# Changing a minibinder against a Micrococcales plasmid stabilization protein

The target was a plasmid stabilization protein from Micrococcales, possibly a single domain of it.

Target sequence: MRFTQREHPEARDELRAGALWYDDPATGQELLDATLHARRSIAAAPDAWPPFGIEDRPPVVRKKRVRGFPYLVIYYVMAGEIVIVAYAHEKRLPGYWAQRVEKLT

Starting binder sequence: NKKKKMNKKDEKEFKKKLLKRLEKLVEEFKKNPGITLIDLNSMFAKDYNKVAKEFPEYDTEDVLEELLPLMEELLDKAKQ

Backbone model:
């Protein structure tokens, strides 16, 4: 029983760049695998992970830790769908991804 | 912010409490098949947060993550 997911193109680019940053390709692959595991955890319980939003209005932006790596999966839920907006390195400024979040009209 | 990793004793108690609430949620789902996936997600998140508040000094995210496969299995069986 899982919500469907979609991924912002800039988030995909971040993950690819993050994986390629490691000299050892096996370490980069471990990041990719850990990220997939984090996304499965999100899909299993999308409202259970901590809020991480900059703004006080919907949608609620949340974060999920990527085990073993300094990355967060940044996402929100809209219309029963999970939207992945960033794979954010923990040292980046919180909210740099804010323009990727769809606003309600 | 500076929550510590759960010790074995408190982890076991946390799992026991969360699983009891999950069992009740599964029974509600069986009684009311009109409960949506969105409803189940919201109900589970509220239950998780209530149990987590009983262990305020601990980071409970990794233990929650470990239990998710069992939760999915129980809910899938309840649909059948």

All structures were modelled, and every verdict on binding came from computation rather than measurement.

## Round 1: S42→N and L68→F

With S42→N in helix 2 and L68→F in helix 3, the binder was expected to be far weaker. L68 had rested against the target's S41, A44 and W49. The phenylalanine kept these neighbors and reached target A45 too, but binder L40 and E61 lost packing elsewhere, so the ring may have been too bulky to sit without shifting the helices. Position 42 only grazed target D47 either way. The starting design remained the running best.

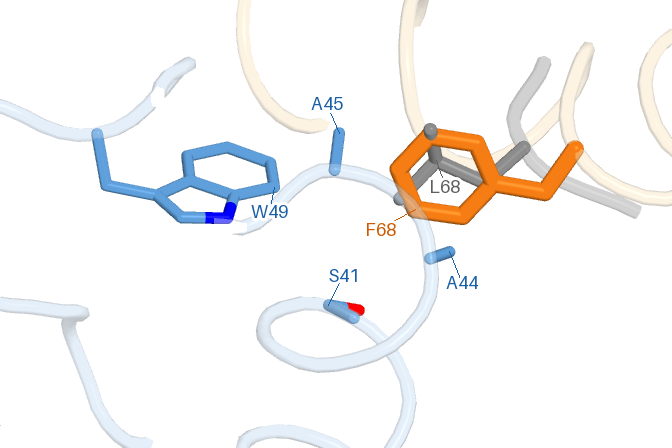
L68→F beside target S41, A44, A45 and W49, with the old side chain gray, the new one orange and the target's residues blue. Dashes in these pictures mark polar contacts in a single prediction; some don't hold up in repeat predictions, and the text doesn't count them.

## Round 2: D62→E and E65→Y

Computed binding fell sharply with D62→E and E65→Y, both in helix 3. D62 had formed a salt bridge with target R65, while the binder's E65 had hydrogen-bonded to target H37 and S41 and paired with K64. The variant could not be placed reliably, so its contacts were unknown. Replacing a well-connected carboxylate with a large neutral ring seemed the likelier cause, and neither change was kept.

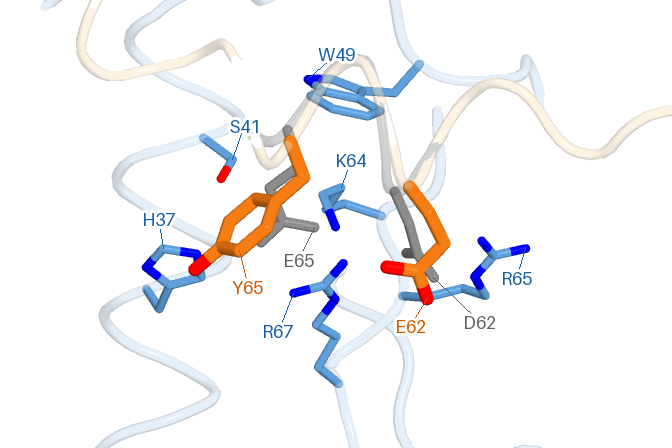
D62→E and E65→Y laid onto the earlier design's pose, near target H37, S41, K64 and R65.

## Round 3: L37→Y and E72→F

The pair L37→Y and E72→F was expected to give a weaker binder. In helix 2, L37 had packed against the target's M1 and F3, whereas tyrosine lay against R2 and F3. In helix 3, phenylalanine kept E72's contact with target A44 but could only lean on R2, where the glutamate had made a salt bridge. Binder L40 and L75 also left target M1. The rings apparently suited the target's N-terminus poorly, and both were dropped.

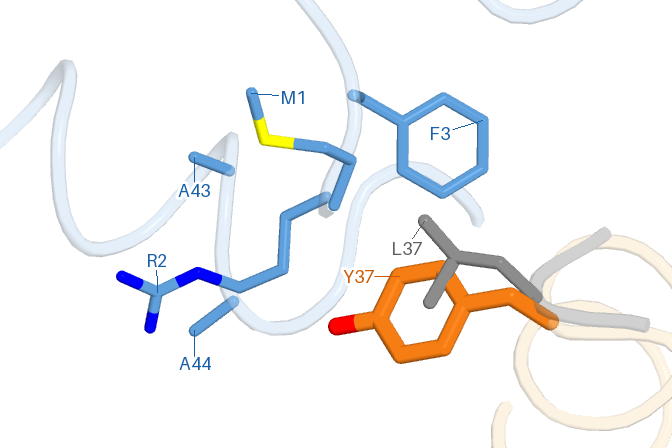
L37→Y next to target M1, R2 and F3.

## Round 4: L68→Q and D76→E

L68→Q and D76→E, both in helix 3, lowered computed binding and were discarded. The glutamine gained hydrogen bonding to target S41 but lost leucine's contact with W49, and binder M71 came away from target A44. Position 76 had no lasting contact in either form. This suggested that nonpolar packing at position 68 was worth more than new polar bonds.

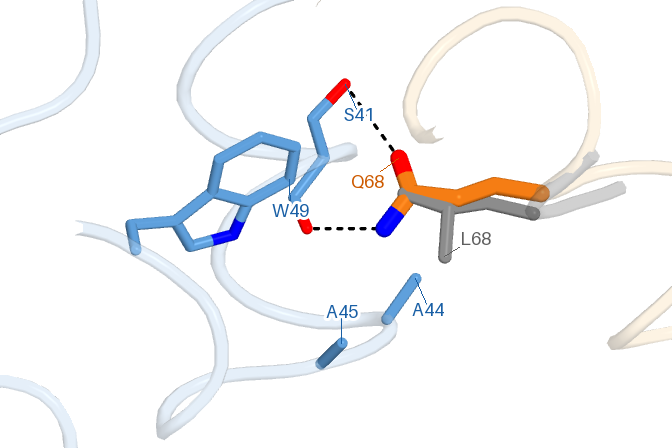
L68→Q among target S41, A44, A45 and W49.

## Round 5: E61→Q and E66→P

A much weaker binder was predicted from E61→Q and E66→P. The helix 3 residue E61 had packed against the target's W49, P50 and R65 and formed a salt bridge with that arginine. Neutral glutamine retained only W49 and P50. E66 had merely brushed target R67, and proline made no consistent contact, but its missing backbone NH could have distorted the helix. Either change might have done the damage, and neither went forward.

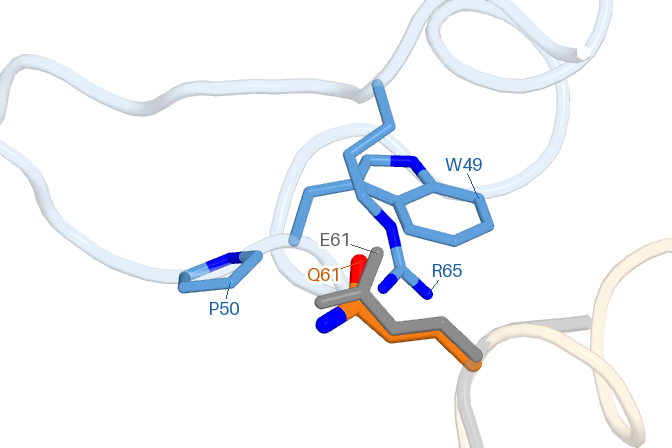
E61→Q beside target W49, P50 and R65.

## Round 6: L37→Q and E61→Q

When L37→Q accompanied E61→Q, computed binding went down. The binder's Q61 packed against target W49, P50 and R65, but without the salt bridge. Its Q37 touched target R2 in place of M1 and F3, and nearby binder N41 slid from target F3 and P46 toward A43 and A44. The smaller loss than in round 5 hinted that proline had added harm there. The starting design was still the running best.

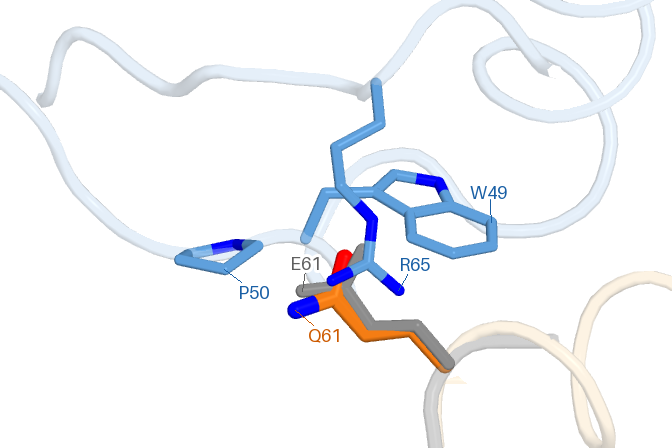
E61→Q with target W49, P50 and R65.

## Round 7: S42→G and E65→W

S42→G and E65→W sent computed binding steeply down, leaving no trustworthy model of the complex. Binder S42 had hardly touched target D47, though glycine could have loosened helix 2. Tryptophan, like the tyrosine of round 2, removed the carboxylate that had engaged target H37, S41 and K64. Together the two rounds suggested that this polar site disfavored aromatic rings. Both changes were set aside.

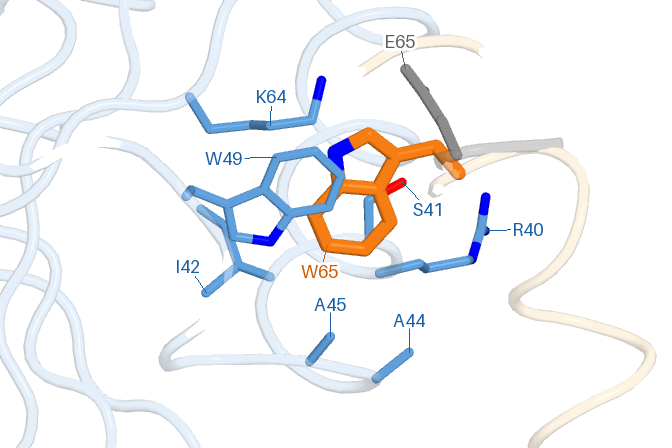
E65→W laid onto the earlier design's pose, near target S41, W49 and K64.

## Round 8: N41→S and D62→F

The design carrying N41→S and D62→F was expected to be a stronger binder. In helix 2, the smaller serine preserved asparagine's packing on target F3 and P46 and a hydrogen bond to D47, and the backbone of binder S42 now bonded to D47 too. In helix 3, F62 gave up the salt bridge with target R65 and lay against both R65 and R67. Aromatic rings can stack well on arginine, which may have repaid the lost charge. Credit could not be divided, and both changes entered the running best.

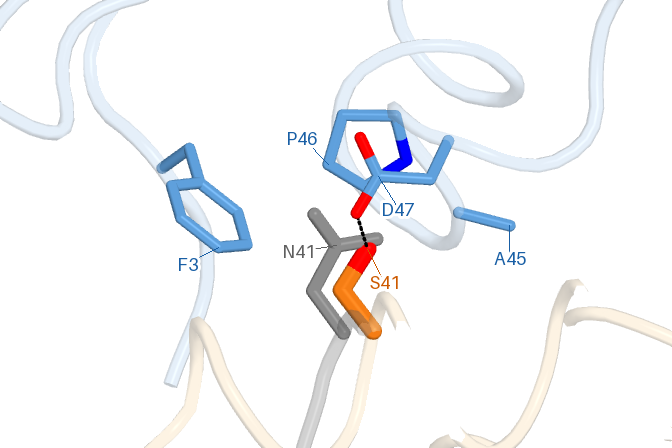
N41→S beside target F3, A45, P46 and D47.

## Round 9: F44→V and L68→K

F44→V with L68→K was expected to make a far weaker binder, and no dependable pose emerged. F44, in helix 2, had covered target A45, while L68 had met target S41, A44 and W49. Valine would offer less surface, and lysine would put a charge against a largely nonpolar patch. Both plausibly hurt, and neither was retained.

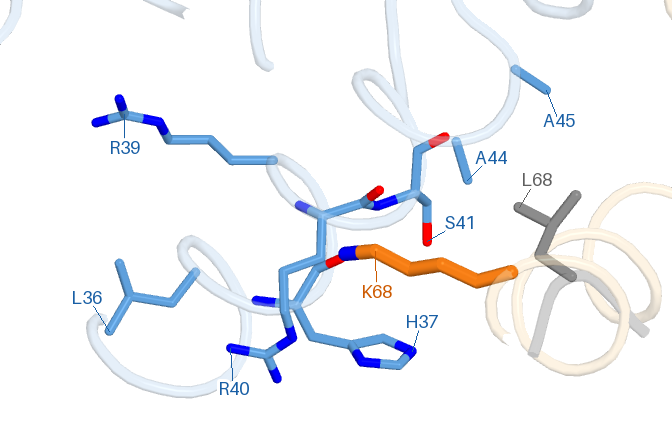
L68→K laid onto the earlier design's pose, near target R40, S41, A44 and A45.

## Round 10: E61→S and E72→V

Computed binding dropped a long way with E61→S and E72→V. In the running best, E61 touched target P50 and paired with R65, and E72 rested on target A44. The variant's own contacts could not be established. Serine lacked the charge for the salt bridge, and β-branched valine generally suits helices poorly, so both offered possible explanations. The pair was dropped.

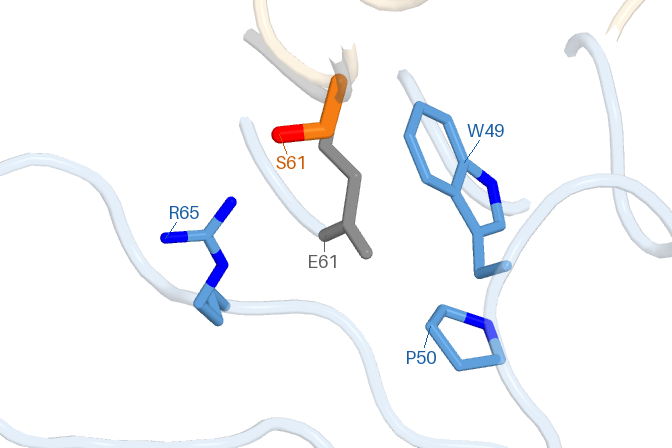
E61→S laid onto the earlier design's pose, near target W49, P50 and R65.

## Round 11: S41→I and S42→D

The neighboring helix 2 changes S41→I and S42→D reduced computed binding. Isoleucine could not reproduce binder S41's hydrogen bond to target D47 and only skimmed target F3, A44, A45 and P46. Aspartate placed a negative charge near D47, where S42 had made a backbone hydrogen bond. Binder F44 also lost target A45. Lost bonding and repulsion probably both contributed, and the serines stayed.

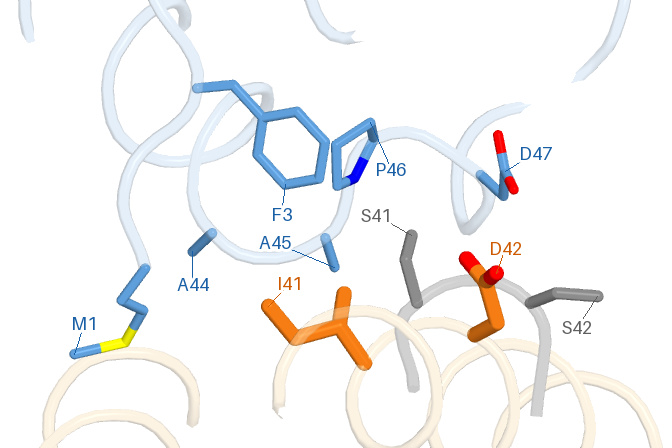
S41→I and S42→D near target F3, P46 and D47.

## Round 12: N7→T and I38→K

After N7→T and I38→K, computed binding was essentially unchanged. Position 7, in a loop, made no steady contact before or after. In helix 2, I38 had packed on target F3, which lysine only grazed. Binder S41 and S42 lost their hydrogen bonds to target D47, while binder A45 gained target A48. The contacts did not explain why these losses cost so little. The running best stood.

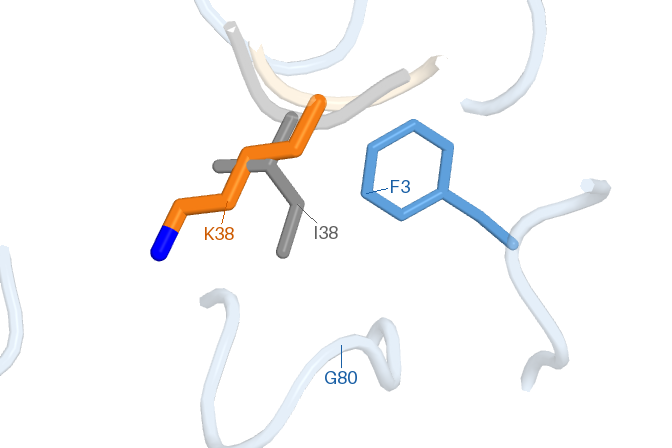
I38→K with target F3 and G80.

## Round 13: D59→S and E61→Q

D59→S and E61→Q produced what was expected to be a much weaker binder, with no credible placement on the target. D59, in the loop before helix 3, and E61 had each formed a salt bridge with target R65. Neutralizing both probably deprived that arginine of its partners, in line with the earlier losses whenever E61 was made neutral. Both acids were kept.

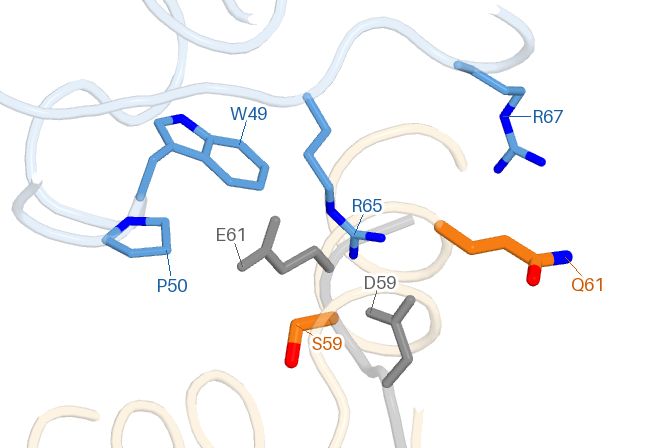
D59→S and E61→Q laid onto the earlier design's pose, near target W49, P50, R65 and R67.

## Round 14: S42→K and E66→D

Computed binding went up with S42→K and E66→D. The shorter D66 maintained the salt bridge that E66 made with target R67 in the running best. K42 lost serine's backbone hydrogen bond and barely reached target D47, although a positive charge near that acid may have helped. Binder E61 exchanged its contact with target P50 for packing and a salt bridge with K64, and binder A45 gained target A48. The benefit may thus have been indirect. This variant became the running best.

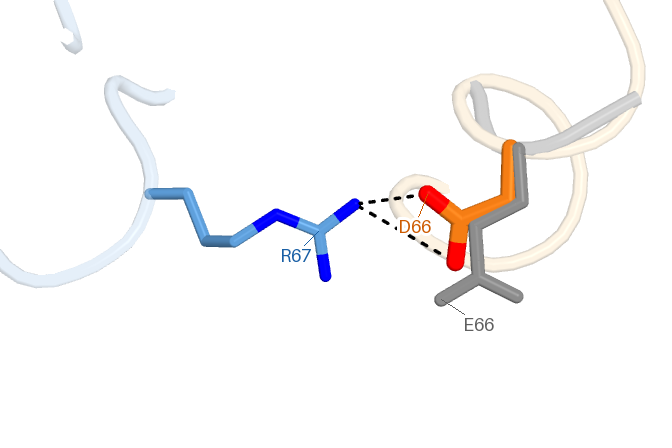
E66→D beside target R67.

## Round 15: L37→D and I38→E

With L37→D and I38→E in helix 2, the design was expected to be a stronger binder. D37 kept leucine's packing on target M1 and F3 and added a hydrogen bond to the backbone of R2. E38 lay against F3 as isoleucine had, and binder E65 moved its hydrogen bond from target H37 to S41. Unlike tyrosine or glutamine at position 37, aspartate held on to M1 while gaining a polar anchor, which may explain the rise, though its effect was not isolated. Both changes were carried forward.

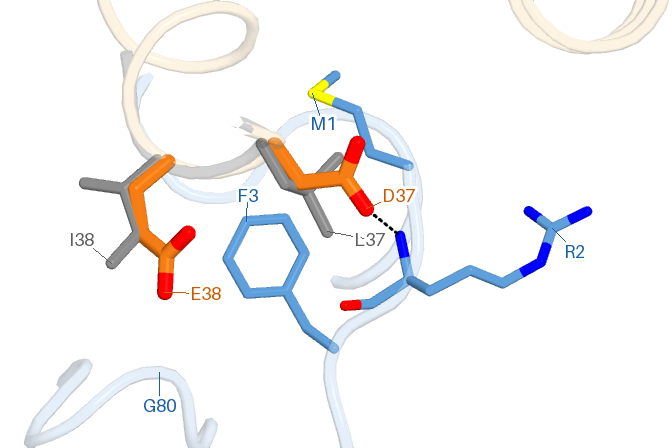
L37→D and I38→E near target M1, R2, F3 and G80.

## Round 16: E61→D and E72→T

E61→D and E72→T left computed binding about level. D61 preserved the salt bridges with target K64 and R65 and the contact with W49, while losing packing on K64 and a hydrogen bond to the R65 backbone. T72 scarcely touched target A44, on which E72 had rested. Charge therefore seemed to matter more than length at position 61. Neither change was adopted.

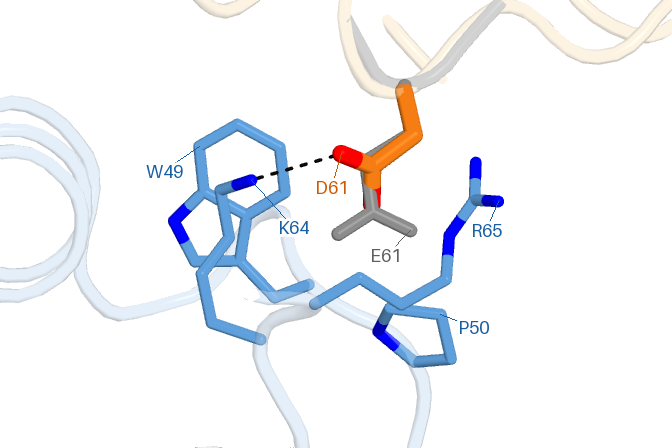
E61→D with target W49, P50, K64 and R65.

## The final design

The overall best came from round 15 and carried L37→D, I38→E, N41→S, S42→K, D62→F and E66→D. It was expected to be a far stronger binder than the starting design, and its interface was modelled with confidence.

Final binder sequence: NKKKKMNKKDEKEFKKKLLKRLEKLVEEFKKNPGITDEDLSKMFAKDYNKVAKEFPEYDTEFVLEDLLPLMEELLDKAKQ

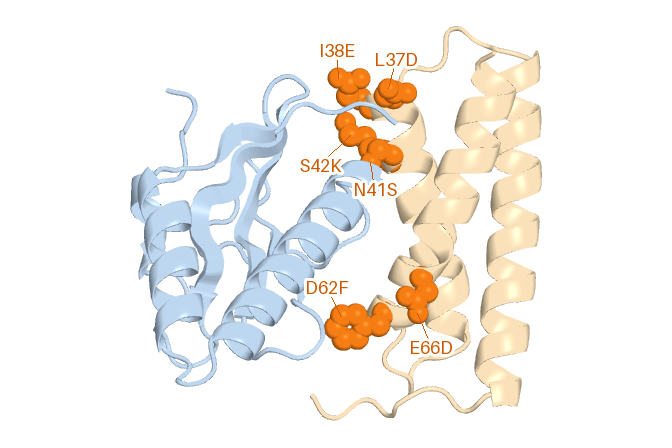
The whole final complex, with the target pale blue, the binder pale orange and the side chains that differ from the start as orange spheres.

## What the predictions favored

The predictions favored acids at binder positions 59, 61, 65 and 66, facing the target's K64, R65 and R67, alongside phenylalanine at 62 against the arginines. Either glutamate or aspartate served at 61. In the middle, they favored leucine at 68 against target S41, A44 and W49, with binder L64, F44 and M71 supplying the surrounding nonpolar contacts.

Along helix 2, the preferred combination had aspartate at 37 and glutamate at 38 against the target's N-terminal residues, plus a small hydrogen-bonding serine at 41 and lysine at 42 near target D47.

Designs fared worse with a neutral residue at binder position 61, an aromatic ring at 65, a bulkier, polar or charged replacement for L68, proline within helix 3, or isoleucine at 41 with an acid at 42. Because changes always came in pairs, these preferences were inferences, best supported where several rounds agreed.